User: Which surface does this minibinder cover on its target, DNA polymerase III subunit chi from Burkholderiaceae?

Target: MHDVAQFFLTFNIFFMTRIDFFSNAPNRLDYVARLLNKVHTAQQTAVVYGDPRILNALSDALWHNPAFLAHDVQPNVSLSHSAPIVLISEAMLDFPHHNVLINLSDDTPSFFASFNRLIEVVPNEDAPKQAARDRWGFYKARGYVLTHHDIAAKKAAHHSS

Starting binder: SMTVKEVFRKYLKKMIKAGDAESMEKIAIEFMEELSDMGLSDEEIRRYMRMIMFEAFNYMLHVSGLSGDSKAAKLYLKRQ

Co-folded model of the target and the binder:
Amino acid sequence: MHDVAQFFLTFNIFFMTRIDFFSNAPNRLDYVARLLNKVHTAQQTAVVYGDPRILNALSDALWHNPAFLAHDVQPNVSLSHSAPIVLISEAMLDFPHHNVLINLSDDTPSFFASFNRLIEVVPNEDAPKQAARDRWGFYKARGYVLTHHDIAAKKAAHHSS
Amino acid sequence: SMTVKEVFRKYLKKMIKAGDAESMEKIAIEFMEELSDMGLSDEEIRRYMRMIMFEAFNYMLHVSGLSGDSKAAKLYLKRQ
């Protein structure tokens, strides 16, 4: 059993989903829109997973964003001709792309391992924040390399501009 | 012939029964080779490797009583 676990820790590192947690955003949805703009500028793709109310608010923000971030909203998602940004509220059997997954739910997305990168944007409220800490523990127990980004500290470092 | 989903399940079953690292590596290589023979791209093969490794390790933690207990799992991983 220990020999097998060593295999997962050493062999799997070349394949594992990269996981990033972002905390202390003054405005969570605004920060997600900024992340999606960076994904778009890099000519990459993203799937955003969350409840319908949060996704509706995000979609509204994306359409009114100066960059005009085109996106598809479930159930209107085509596996063959999708927008680079896709918003989903329910797990799908397959996805039009597998580069970035942004988790806005309080759950561990069952499908996260199919993505190259998972981004957790932590809410400031105590209960959702605790749920995010539990997910951190879940990923860490499974050997994922986790990176934490404190948005407030990051902004302070760039304040000179 | 088998679908990718059926191949995935076949190899997951083999991985959860493996008793040592050498067997696991052989099974992982065979899985990748079979996916390549089915015509999957390198990107697709890497994706299925991520998925199968997650499922196999998650199962191993579950049967060891470690799934959901981050302290015990951390200790287990450290001793590896």

Reply: It covers a phenylalanine-rich helix near the target's N-terminus, including V4, F7, F8, F11 and F15, and an adjoining patch formed by F112 through N116, F138, R142 and Y144. The 80-residue binder meets this surface with its second and third helices. All structures and binding effects discussed here are predicted by computation, and none is measured.

User: What does the replacement R46N do in the binder's third helix?

Reply: R46N is predicted to be harmless, with no real gain. Arginine rests against target F15, and the shorter, neutral asparagine does too, so this contact seems to need neither length nor charge. The parent sequence, meaning the best design so far, keeps R46.

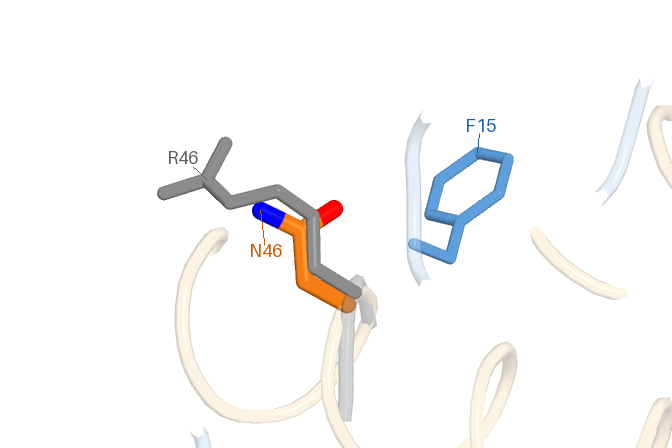
R46N beside target F15, with the old side chain in gray, the new one in orange and target residues in blue. These views use one predicted model apiece and draw its polar contacts as dashes; a bond that most other predictions lack is treated as absent in the text.

User: And M53L, in the same helix?

Reply: Predicted affinity stays about level with M53L. Methionine lies among target F7, F8, F11 and N12, while leucine trades F11 for F15 and keeps the rest. One hydrophobic contact plausibly makes up for the other. M53 stays.

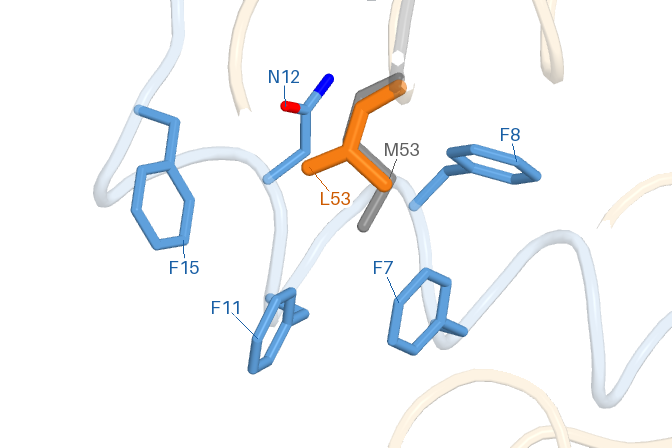
M53L among target F7, F8, F11, N12 and F15.

User: How does the R47H variant fare?

Reply: It underperforms badly in silico and is dropped. From the third helix, arginine reaches target H98 and S114. Histidine is shorter and mostly uncharged, so lost reach or charge may matter, but the variant cannot be placed reliably on the target, which leaves the cause uncertain.

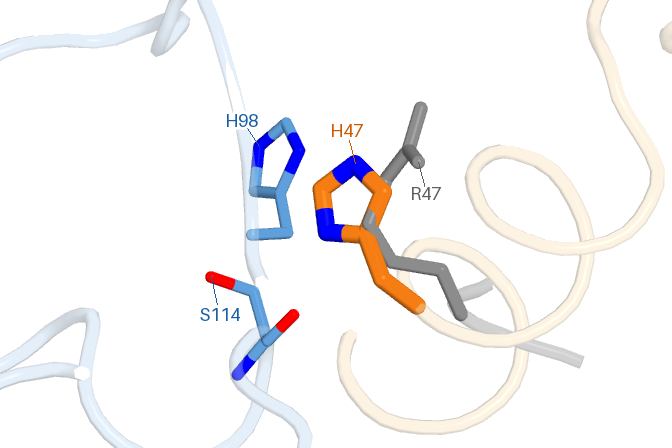
R47H with target H98 and S114.

User: What happens with N58D?

Reply: Predicted affinity increases with N58D. Asparagine, on the third helix, hydrogen-bonds to target R142. Aspartate has nearly the same size but carries a negative charge, turning that link into a salt bridge, which probably explains the gain. Binder F54 also picks up contact with R142. N58D enters the parent sequence.

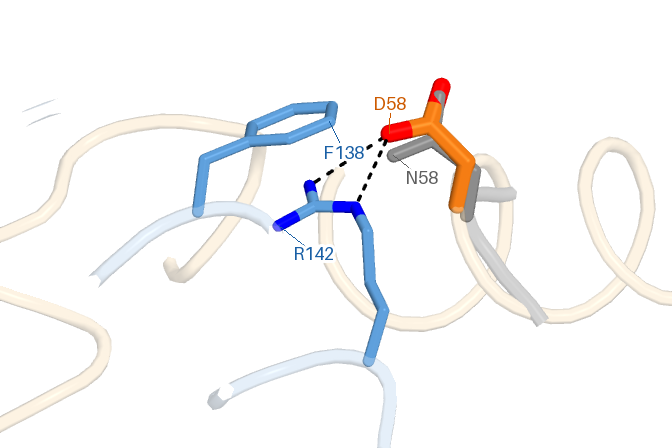
N58D with target F138 and R142.

User: What about M24L in the second helix?

Reply: M24L outperforms the parent sequence in silico and is carried forward alongside N58D. Both side chains nestle against target V4, F7 and F8, so the contacts alone do not explain the gain. Leucine is less flexible than methionine and may give up less freedom when it settles into this hydrophobic patch.

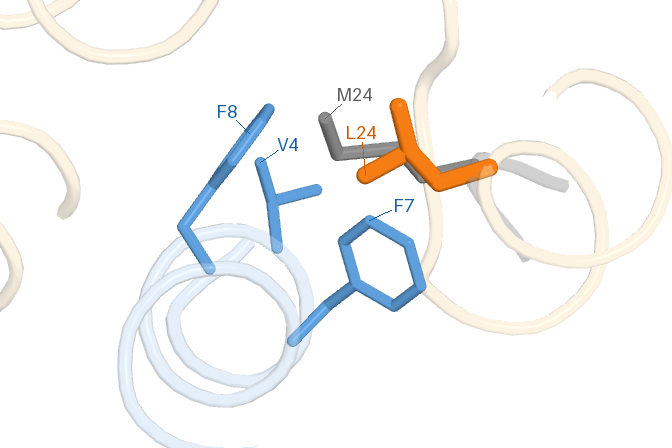
M24L against target V4, F7 and F8.

User: Does M60Y change anything?

Reply: M60Y leaves predicted affinity essentially unchanged. Methionine, on the third helix, touches target V4 and F8. Tyrosine keeps V4, loses F8, reaches target M1 and A5, and hydrogen-bonds to the M1 backbone. These additions at a potentially mobile chain end may only offset the loss. The parent sequence retains M60.

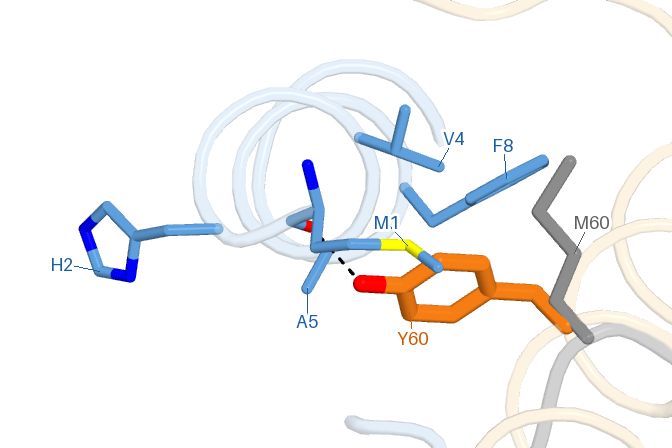
M60Y near target M1, H2, V4, A5 and F8.

User: What is the effect of F54W?

Reply: F54W is predicted to be very harmful. Phenylalanine projects from the third helix into a site lined by target F112, A113, F138, R142 and Y144. Tryptophan keeps most of these neighbors but loses R142, suggesting that its larger ring system fits awkwardly. New contacts from binder A21 to target F7 and binder M60 to target A5 do not rescue the variant, so F54 remains.

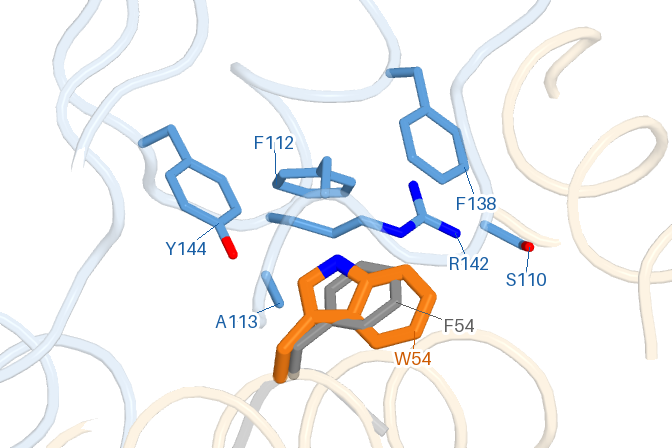
F54W among target F112, A113, F138, R142 and Y144.

User: And E25T, back on the second helix?

Reply: This variant performs much like the parent sequence in silico. Glutamate lies against target F7, whereas the shorter threonine only grazes it, so that contact seems to contribute little. E25 is kept.

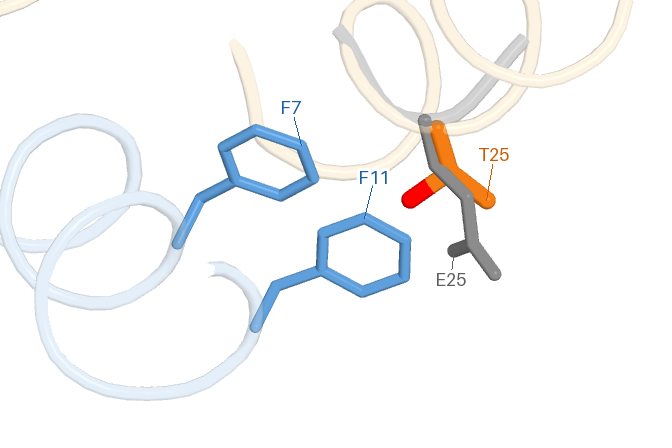
E25T beside target F7 and F11.

User: What does I29F do, a turn further along?

Reply: I29F is predicted to be harmless but no help. Isoleucine has no consistent target partner. Phenylalanine reaches target F11, and binder M32 gains contact with target F15. Extra hydrophobic contact thus does not always raise predicted affinity, and the replacement is not adopted.

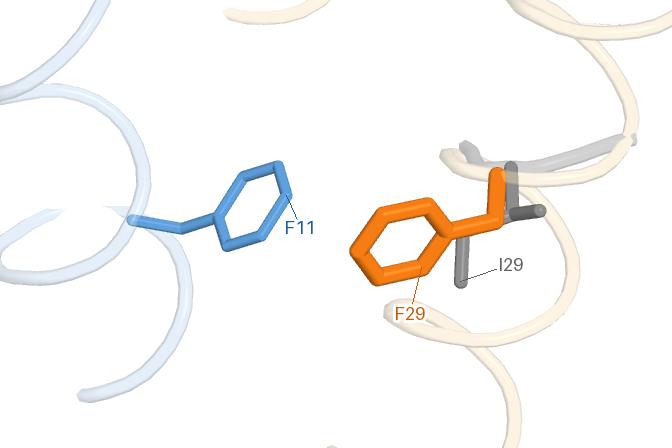
I29F next to target F11.

User: How about Y76F in the fourth helix?

Reply: Predicted affinity holds steady with Y76F. Neither ring engages the target persistently, which probably makes the hydroxyl dispensable. Binder A21 gains contact with target F7 without evident benefit, and Y76 stays.

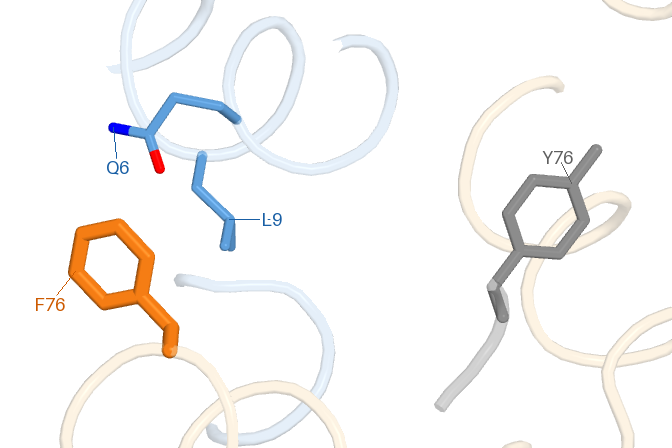
Y76F with target Q6 and L9, the old binder overlaid on the new pose.

User: What comes of F54V?

Reply: Predicted affinity decreases sharply with F54V, and it is discarded. Valine retains only target A113, giving up F112, F138, R142 and Y144. Nearby, binder R50 trades its close fit against target N116 for A113, binder M53 loses target N12, and binder M49 gains target F11. Together with F54W, this suggests a site selective for shape: valine seems too small and tryptophan too bulky.

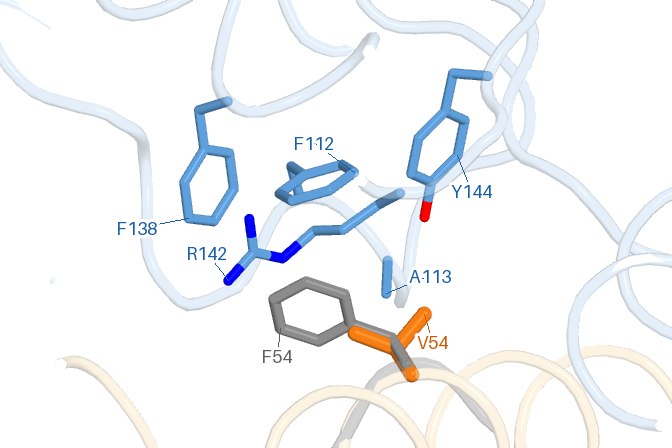
F54V among target F112, A113, F138, R142 and Y144.

User: And A28K?

Reply: A28K underperforms the parent sequence by a wide margin in silico. Alanine, on the second helix, sits against target F11, but lysine finds no lasting partner. The binder shifts, separating its L24 from target V4, its M53 from target F7 and its F57 from target L9. A long, charged side chain probably cannot fit where a methyl group meets an aromatic ring. A28 is retained.

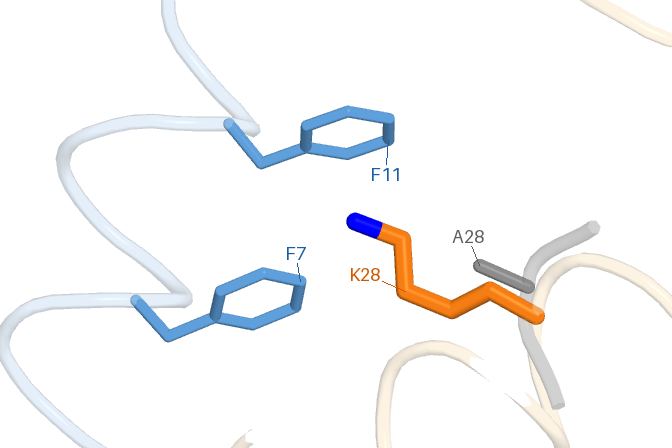
A28K beside target F7 and F11.

User: What does L24D do?

Reply: L24D is predicted to be severely harmful, so leucine stays. Aspartate loses the hold on target V4, F7 and F8, and binder M53, A56 and F57 lose target N12, F8 and L9, respectively. Burying a carboxylate among nonpolar groups is costly, which may be why methionine and leucine both do better here. Unlike aspartate at binder position 58, it has no positive partner in its patch.

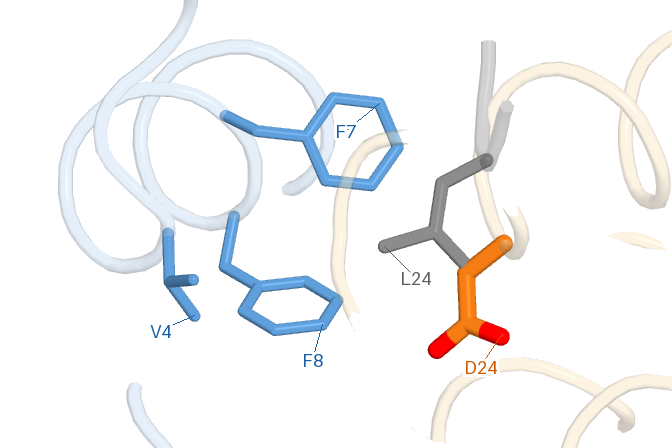
L24D with target V4, F7 and F8.

User: How does L77A compare with the parent sequence?

Reply: The two are about equal in silico. Neither leucine nor alanine maintains target contact from this fourth-helix position, so trimming it presumably leaves the interface alone. L77 remains.

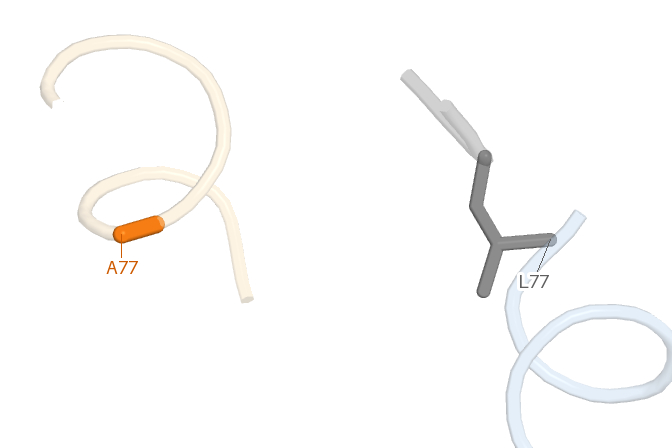
L77A with the old binder overlaid on the new pose and no target residue near enough to show.

User: What about D20Y, in a binder loop?

Reply: With D20Y, predicted affinity decreases steeply. Aspartate only skims target D3 and V4, whereas tyrosine presses against target M1 and V4, and the binder changes position. Its R47 gains a hydrogen bond to target H98, but its L24 and A56 lose target F8, and its M53 loses target N12. The gains at the edge appear to come at the expense of central contacts. D20 is kept.

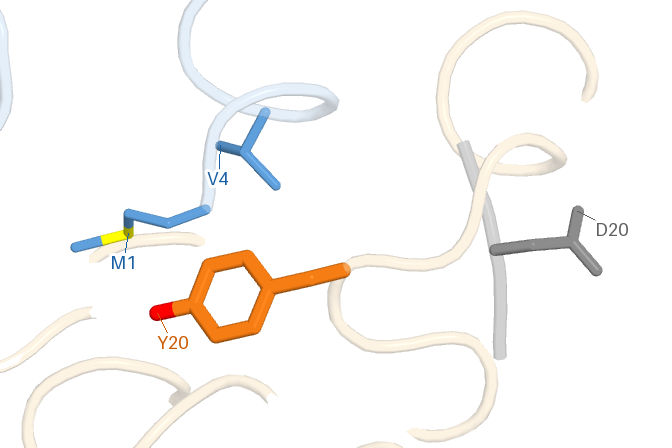
D20Y near target M1 and V4, the old binder overlaid on the new pose.

User: And Q80W, at the binder's C-terminus?

Reply: Q80W is predicted to be harmless, though it offers no advantage and is not taken up. Neither glutamine nor tryptophan settles onto the target, so the added aromatic surface apparently goes unused.

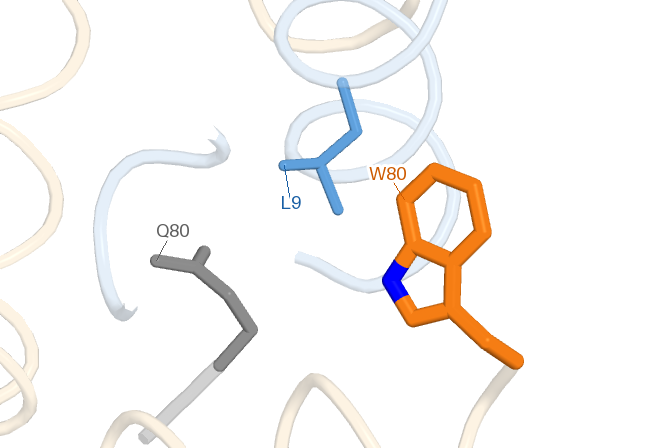
Q80W with target L9, the old binder overlaid on the new pose.

User: What happens with S67N?

Reply: S67N makes no appreciable difference to predicted affinity. Serine, in a binder loop, brushes target R142, and asparagine brushes both R142 and F138. Such glancing contacts probably count for little, and S67 stays.

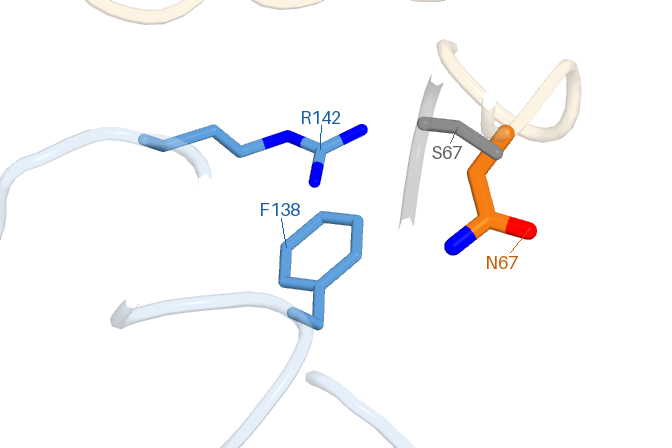
S67N near target F138 and R142.

User: Which design is best overall?

Reply: The M24L+N58D variant, which far outperforms the starting binder in silico and has a confidently predicted interface.

Its sequence is: SMTVKEVFRKYLKKMIKAGDAESLEKIAIEFMEELSDMGLSDEEIRRYMRMIMFEAFDYMLHVSGLSGDSKAAKLYLKRQ

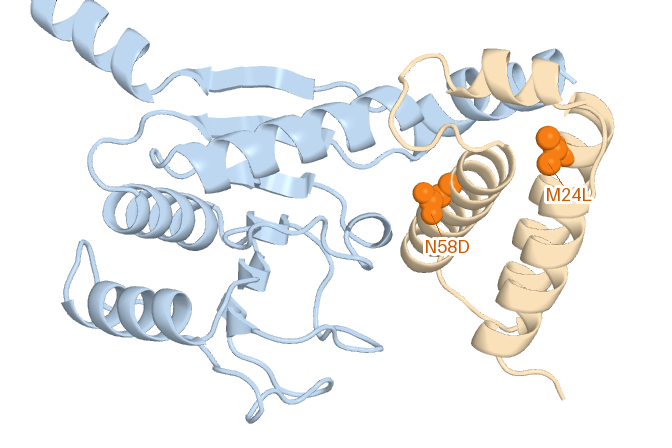
The whole final complex, with the target in pale blue, the binder in pale orange and the M24L+N58D side chains as orange spheres.

User: So what does this target want from a binder?

Reply: The predictions favor well-fitted nonpolar side chains along the target's N-terminal helix: leucine at binder position 24 against V4, F7 and F8, a small alanine at 28 against F11, and methionine or leucine at 53. Binder A56 and F57 also line this helix, though no variant tests them.

On the adjoining patch, they favor phenylalanine at binder position 54 in the aromatic site, aspartate at 58 opposite target R142, and arginine over histidine at 47. Binder R50, also untested, hydrogen-bonds to target N116 and the backbone of A113, S114 and F115, so it looks worth preserving.

The replacements tried at binder positions 25, 29, 46, 60, 67, 76, 77 and 80 have little predicted effect. The changes to avoid, according to the predictions, are aspartate at 24 or lysine at 28, where charge meets a hydrophobic surface, a much smaller or larger side chain at 54, and a bulky ring at 20 that may pull the binder away from its central contacts.